# Minibinder design against bacterial UDP-N-acetylmuramate–L-alanine ligase

The target was UDP-N-acetylmuramate–L-alanine ligase, a bacterial enzyme that helps build the cell wall precursor. The site spanned several helices, a set of strands and the loops around them.

Target sequence: MGAGKYMVAEADESDASFLHLQPTIAILTNVDADHLETYGGDIGCLQDNFIEFLHHLPFHGLAVICLDDAGVRKIMGNILKPFKTYGFDADADYFAHDVHHEGQQSCFQVSREDKKEWLQVKLNLPGKHNILNALAAIAVAHEVGVADESIITALAEFQGISRRCQVLGEISIQDNKVLLIDDYAHHPREINAILEAVRQGWPDKRIVVIFQPHRYTRTRDLFEDFCQVLAETDKLLLMDIYSAGEPPVAGADGRSLCRAIRQRGQVEPIFVEQQEEIPRLLENLVEENDLLLVLGAGNVGAVSANLQQQYG

Starting binder, 64 residues: MADPRAVEATRQFLRAIEAATSLDGDERYISLEIERDEDGEIVGVRAFANPDGRVLELTIRRRR

This is the structural model for those sequences.
Amino acid sequence: MGAGKYMVAEADESDASFLHLQPTIAILTNVDADHLETYGGDIGCLQDNFIEFLHHLPFHGLAVICLDDAGVRKIMGNILKPFKTYGFDADADYFAHDVHHEGQQSCFQVSREDKKEWLQVKLNLPGKHNILNALAAIAVAHEVGVADESIITALAEFQGISRRCQVLGEISIQDNKVLLIDDYAHHPREINAILEAVRQGWPDKRIVVIFQPHRYTRTRDLFEDFCQVLAETDKLLLMDIYSAGEPPVAGADGRSLCRAIRQRGQVEPIFVEQQEEIPRLLENLVEENDLLLVLGAGNVGAVSANLQQQYG
Amino acid sequence: MADPRAVEATRQFLRAIEAATSLDGDERYISLEIERDEDGEIVGVRAFANPDGRVLELTIRRRR
């Protein structure tokens, strides 16, 4: 019944028949409290924008929201549309527990209110943020009637997007073997997530971070958050800000960030003026079994490829 | 017995969420539109990510 009639087609960008885009399901992964300043610091304005977004759901549509996100929790009482929650909190409609980490692999159980220990999931992506994203997909799949075995299979076979905790392999720097990982993280929340993921997946490795901040205004607005999260690294090479087309902002530059991080006394950051310096800096810095984590949304992405070419 | 169409749809849900976290934006929300055939089987998924209305065209791929 039905199984023999499958057709999977890859749609081209030009298929205008898909322009009837009434969202059936809205997924809210986070509401960044730091963007309240963009809305004049008024949570009510942010709520109005989100409520307007949800207003376009059809009457039998669904919102799927992350209970673990502090910003989401602040606005939940004002959501008038039906919703389901997901997270690690047992109060969520879909929650993960009994988490195991082995390098890139996350293994966990999912429970829902009416069915405890519902799914055993194996996900070939590390870190809590990938588990939360998987939970959102699990919630959507279940709510739209996907069978349990199809959910488990989809997650077990899932391949991540390039530069999302992308393990590039081992490289040899001055006879030290180091594991090279590349990630697109550029917001402090994302940086914290990837740092947690690599500590969980490789708890015995020292973490050497190369970070390029992205946009002057983000660096200004989140300056203290960057200092806090980057201070949690074992070694830090910090590049100057990738402008992304923005004009410079006073006090928001790589050197200012380095000075503030240094004043915390947890890590001694090294400022990198030009990315061509990175190989020489690493030769004097890395140790056997280090994990080298390259972070950022700008042109820092080329650093990973260059290191593989030079030392791989 | 995993239905290949349902497996692909679930993969597309996670792909859309992962792709949204790759956009240069500070608010992460995704809208999905699920298309079904006359038998109720999922035949397509379209996704939009974040407030700029960017369309991520995710669809179930035909097997070769």

The starting binder laid its first helix against the target's helices and paired its first strand with the target strand bearing Ile25 and Ile27. Each trial edited the baseline, the best binder up to that point. All structures and outcomes here came from a structural model and, though plausible, were not verified by experiment.

Trial 1. The edit was tyrosine in place of Leu32, a first-strand residue that paired with the backbone of target Ile25 and rested on target Ile27 and Val140. The variant was a poorer predicted binder and was dropped. Tyrosine kept those contacts and added backbone hydrogen bonds to target Thr24, but the binder shifted, perhaps to accommodate the larger ring.

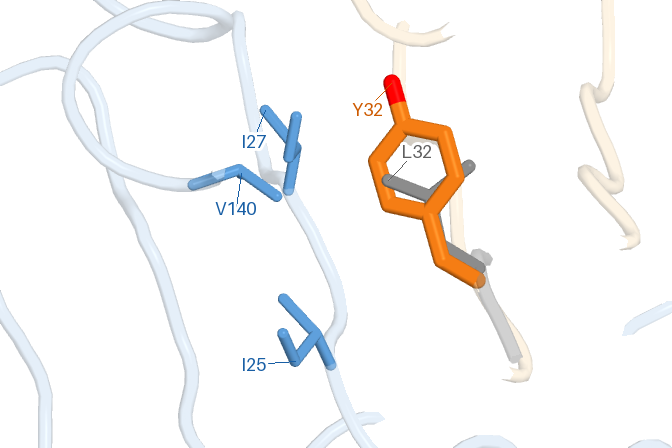
Tyrosine (orange) in place of binder Leu32 (gray), with target Ile25, Ile27 and Val140 (blue). In every panel, a dashed line is a polar contact in that particular model; a bond that most other predictions lack is treated as absent in the text.

Trial 2. Histidine went in place of Arg61, a third-strand residue that only grazed target Ala9 and Glu10. This was predicted to strengthen binding and became the baseline. Histidine packed against target Ala9, while binder Val55 gained a backbone pairing with target Ser14. The compact ring may have let this stretch settle closer to the target.

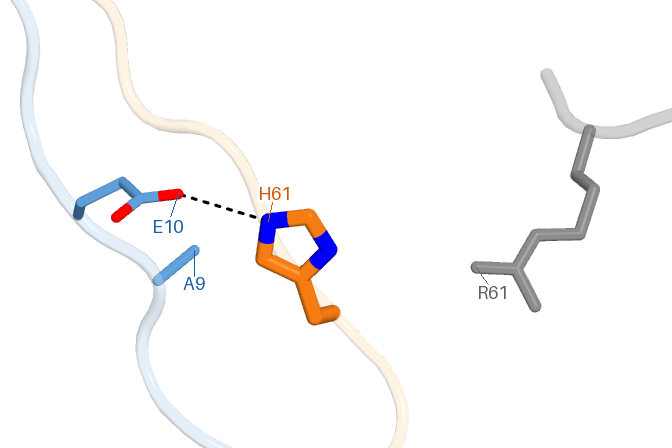
Histidine in place of Arg61 near target Ala9 and Glu10, with the old binder laid onto the new pose.

Trial 3. Glutamate was put in place of Leu14, which lay in the first helix against target Asn133, Ala137 and Phe158. The calculation strongly disfavored it, and leucine stayed. Glutamate still touched target Ala137 and Phe158 but lost Asn133. Burying a carboxylate among mostly nonpolar side chains was the likely cost.

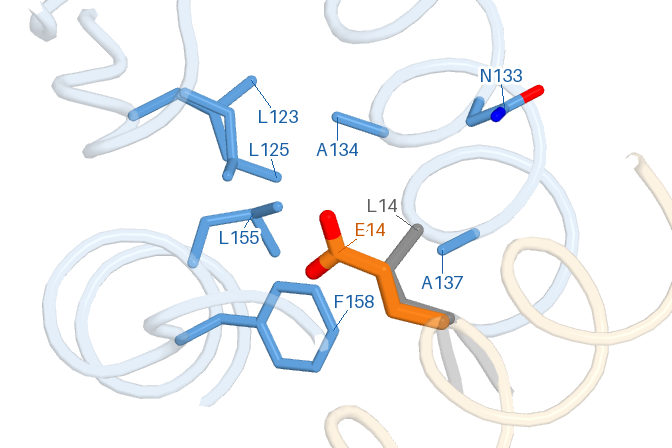
Glutamate in place of Leu14, with target Asn133, Ala137 and Phe158.

Trial 4. The first helix took methionine in place of Arg11 and leucine in place of Phe13. Arg11 had touched target Ala154 and formed a salt bridge with target Glu157; Phe13 had covered target Ala137, Val140, Ala141 and Val144. Predicted binding was essentially unchanged, and neither edit was kept. Methionine lay along target Ala154, Glu157 and Phe158, while leucine reached only Ala137 and Val140. New nonpolar packing may have offset the losses.

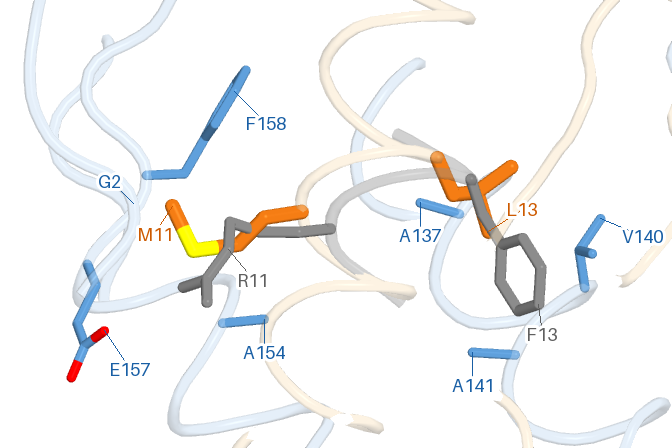
Methionine in place of Arg11 and leucine in place of Phe13, with target Ala137, Val140, Ala154, Glu157 and Phe158.

Trial 5. Isoleucine in place of Leu14 was combined with tyrosine in place of Leu32. Leu14 had contacted target Asn133, Ala137 and Phe158, and Leu32 target Ile25 and Ile27. The pair was expected to reduce affinity sharply and was discarded. Isoleucine traded target Asn133 for Ala134 and Leu155, and tyrosine sat much as in trial 1. Tyrosine alone had cost less on the earlier baseline, suggesting that shape mattered at position 14 as well as hydrophobicity.

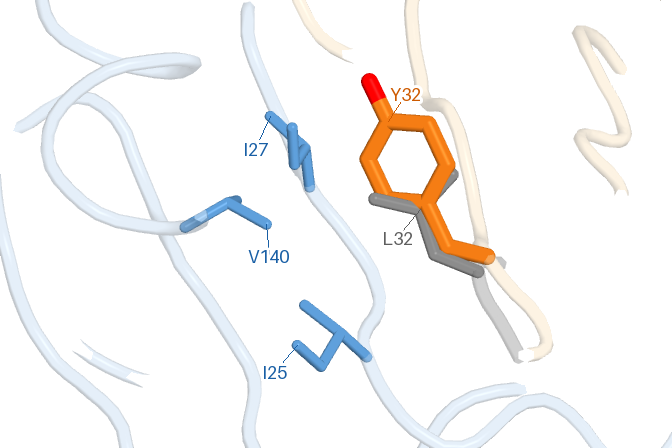
Tyrosine in place of Leu32, with target Ile25, Ile27 and Val140.

Trial 6. Leucine went in place of both Asp3 and Arg62. Near the binder's N-terminus, Asp3 had made a backbone hydrogen bond to target Ser150; in the third strand, Arg62 had packed against and hydrogen-bonded to target Tyr6. The result was a much poorer predicted binder and was set aside. The binder moved, leaving Leu3 grazing target Glu157 and Leu62 without a stable partner. Either lost anchor could have been responsible.

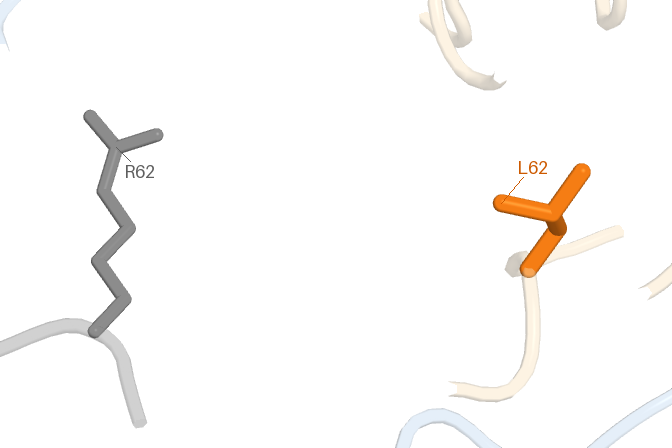
Leucine in place of Arg62, with the old binder laid onto the new pose and no target residue near enough to draw.

Trial 7. The edit was phenylalanine in place of Tyr29, a loop residue lying against target Leu28, Phe50 and Phe53. The calculation showed no real preference, so tyrosine remained. The new ring still met both target phenylalanines, which suggested that the hydroxyl contributed little.

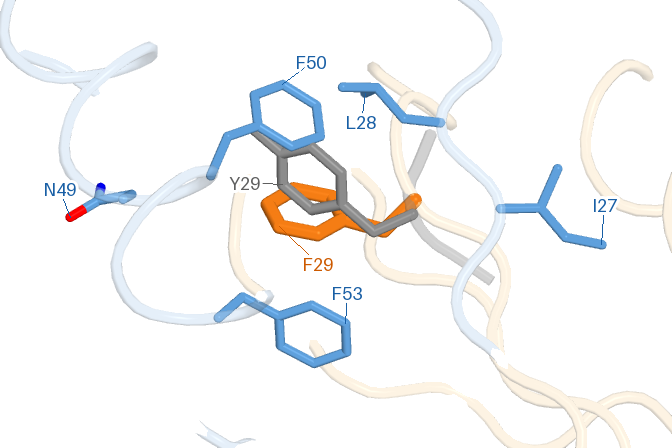
Phenylalanine in place of Tyr29, with target Leu28, Phe50 and Phe53.

Trial 8. Tyrosine in place of Asp24 accompanied phenylalanine in place of Tyr29. In this loop, Asp24 had formed a salt bridge with target Arg218, and Tyr29 had touched target Leu28, Phe50 and Phe53. The combination was predicted to weaken binding and was not kept. The binder shifted, with Tyr24 against target Tyr184 and Glu190, and Phe29 additionally reaching target Ala26 and Leu54. Since Phe29 alone had been neutral, the lost salt bridge was the likelier cause.

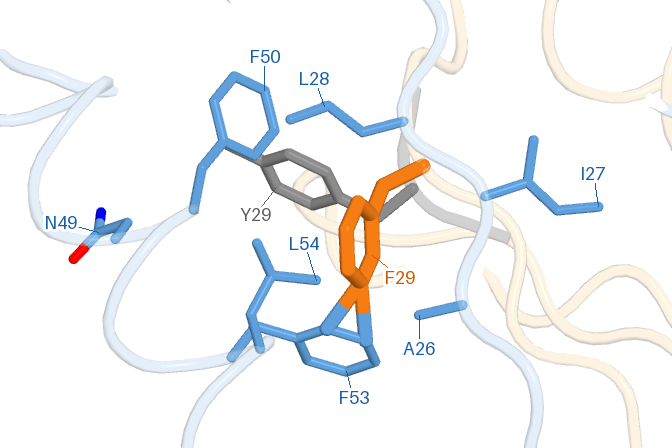
Phenylalanine in place of Tyr29, with target Ala26, Leu28, Phe50, Phe53 and Leu54.

Trial 9. The first helix received phenylalanine in place of Ala6 and asparagine in place of Thr10. Ala6 had brushed target Val146 and Ser150, while Thr10 had packed against target Ala141 and Ala154. These edits were expected to hurt badly and were dropped. The model could not place the variant reliably. A bulky ring or a polar amide might have disrupted the close fit between helices, but their effects were not separated.

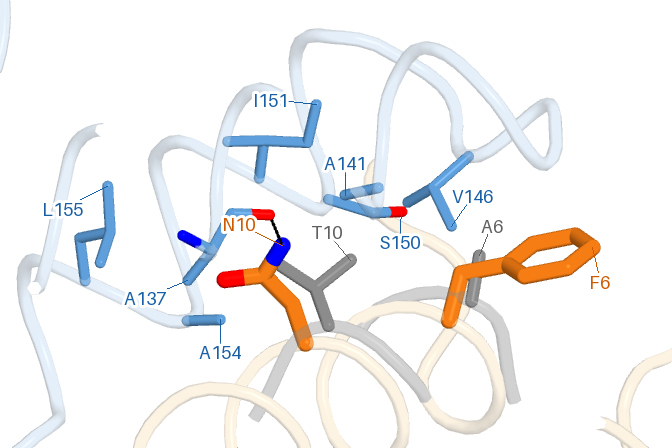
Phenylalanine in place of Ala6 and asparagine in place of Thr10, with target Ala141, Val146, Ser150 and Ala154.

Trial 10. Methionine went in place of Glu33 and arginine in place of Glu57. In the first strand, Glu33 had skimmed target Leu21, Pro23 and Thr24; in the third, Glu57 had paired with the backbone of target Asp12. The calculation disfavored the variant, and the baseline stood. Methionine remained peripheral. Arginine formed a salt bridge with target Glu13, but the pairing with Asp12 disappeared, as did that of binder Val55 with target Ser14. Those backbone bonds may have been worth more than the new charge pair.

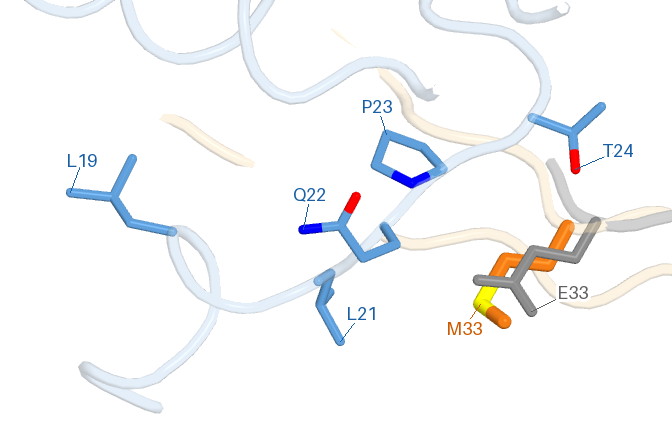
Methionine in place of Glu33, with target Leu21, Gln22, Pro23 and Thr24.

Trial 11. Lysine was put in place of Met1, which had only slight contact with target Glu149. Predicted affinity stayed about level, and methionine was retained. Lysine was just as loosely engaged despite the opposite charge nearby, probably because the chain end was exposed and mobile.

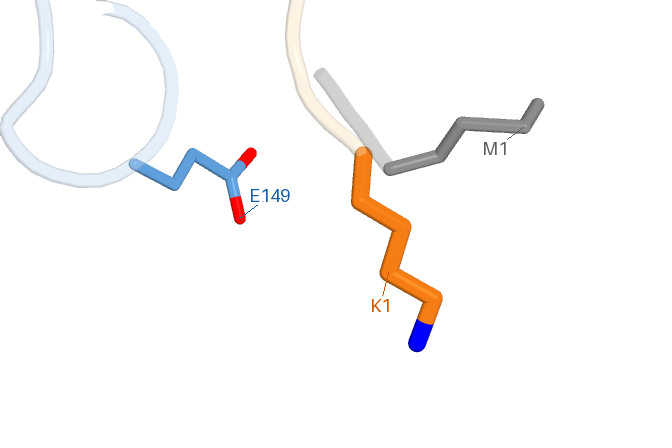
Lysine in place of Met1, with target Glu149.

Trial 12. The edits were lysine in place of Thr21 and leucine in place of Ile34. Late in the first helix, Thr21 had scarcely reached target Asn133; in the first strand, Ile34 had rested on target Val144. Together they were expected to enhance affinity, and both entered the baseline. Lysine packed against target Asn133 and hydrogen-bonded to target Thr29 and Asn30, while leucine added target Ile25 to its contact with Val144. Better reach at either position could have explained the gain.

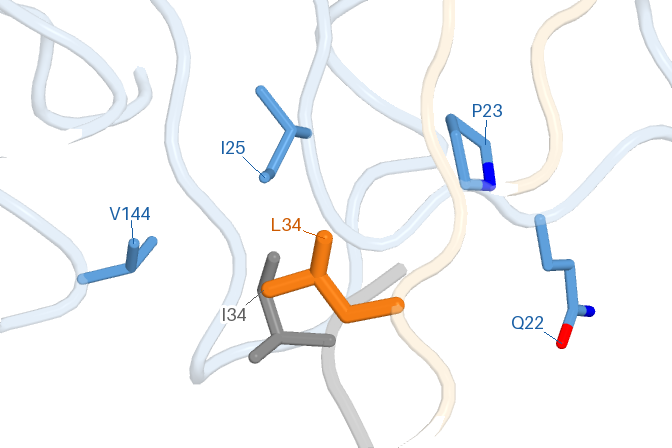
Leucine in place of Ile34, with target Ile25 and Val144.

Trial 13. Phenylalanine went in place of Ser31, a first-strand residue touching target Pro23. It was expected neither to help nor to hurt appreciably, so serine stayed. The ring added target Ala26 and Phe53, but binder Val55 lost its hold on target Ser14, possibly cancelling the benefit.

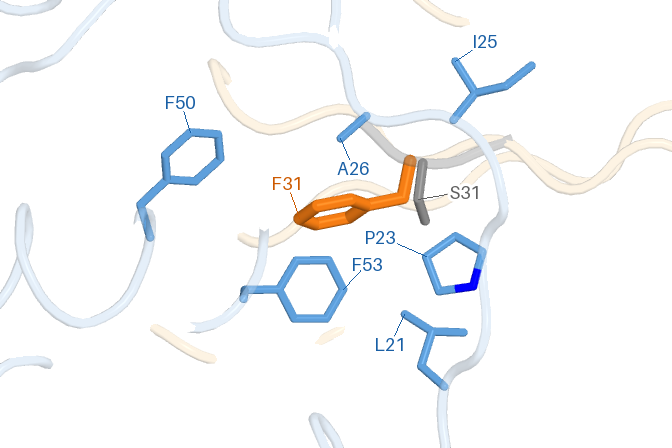
Phenylalanine in place of Ser31, with target Pro23, Ala26 and Phe53.

Trial 14. The edit was arginine in place of Ile30, which met target Ile27 through both backbone pairing and side-chain packing. It was predicted to weaken binding greatly and was discarded. No dependable binding arrangement emerged. A long, charged side chain probably could not be accommodated at this nonpolar junction of strands.

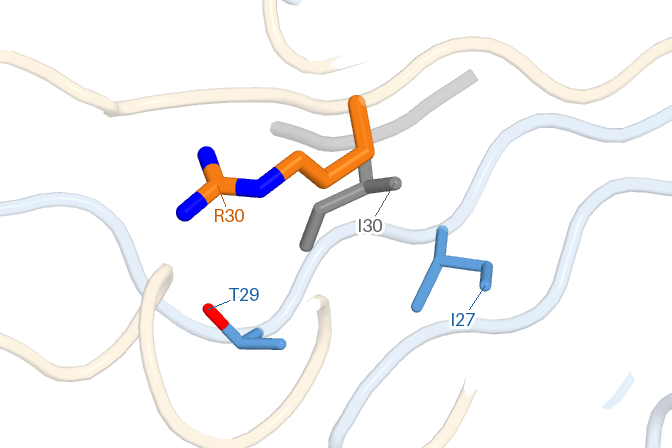
Arginine in place of Ile30 near target Ile27 and Thr29, with the variant laid onto the earlier design's pose.

Trial 15. Tyrosine was put in place of Phe13, the helix residue covering target Ala137, Val140, Ala141 and Val144. The variant was a far poorer predicted binder and was not kept. Its position on the target was too uncertain to assign contacts. Since the smaller, nonpolar leucine had been tolerated in trial 4, the hydroxyl likely lacked room or a hydrogen-bonding partner.

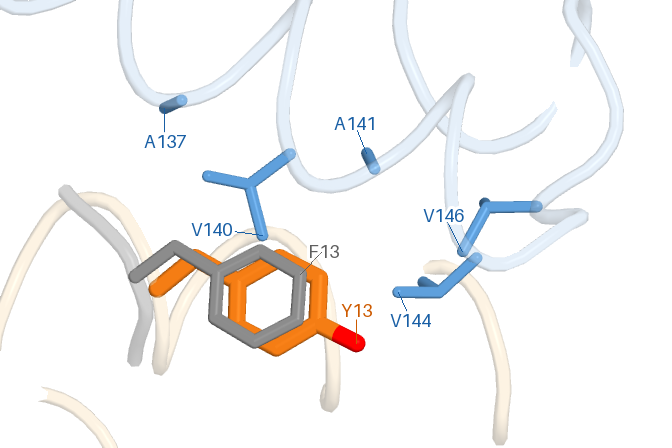
Tyrosine in place of Phe13, with target Ala137, Val140, Ala141 and Val144.

The best design came from trial 12 and differed from the start by Lys21, Leu34 and His61. It was a better predicted binder than the start, with a confidently modelled interface.

Final binder: MADPRAVEATRQFLRAIEAAKSLDGDERYISLELERDEDGEIVGVRAFANPDGRVLELTIHRRR

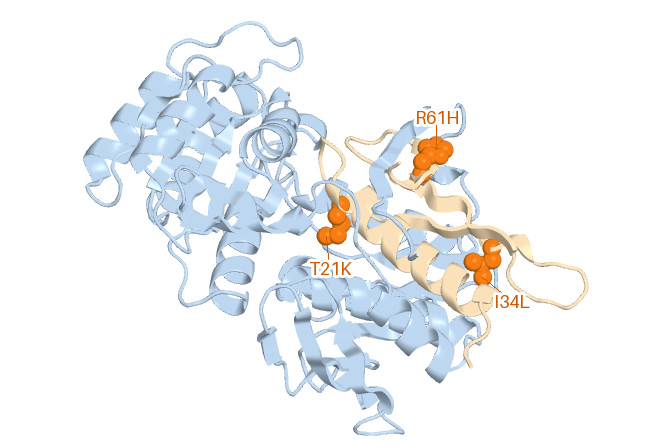
The final complex, with the target pale blue, the binder pale orange and side chains differing from the start as orange spheres.

Overall, the predictions favored a closely fitted nonpolar core. On the binder's helix, that meant phenylalanine or perhaps leucine at position 13 against target Ala137 and Val140, leucine at 14 against target Phe158, and small residues at 6 and 10. On the first strand, it meant aliphatic side chains at 30, 32 and 34 along target Ile25, Ile27 and Val144. Binder position 29 accepted either tyrosine or phenylalanine against target Phe50 and Phe53.

Around that core, the predictions favored binder Asp24 facing target Arg215 and Arg218, Lys21 (tested only with Leu34) reaching target Thr29 and Asn30, and His61 against target Ala9. They also supported keeping the polar anchors at binder positions 3 and 62 and the backbone pairing along the binder's third strand. They disfavored charge at 14 or 30, tyrosine at 13 or 32, and new contacts bought at the expense of backbone hydrogen bonds.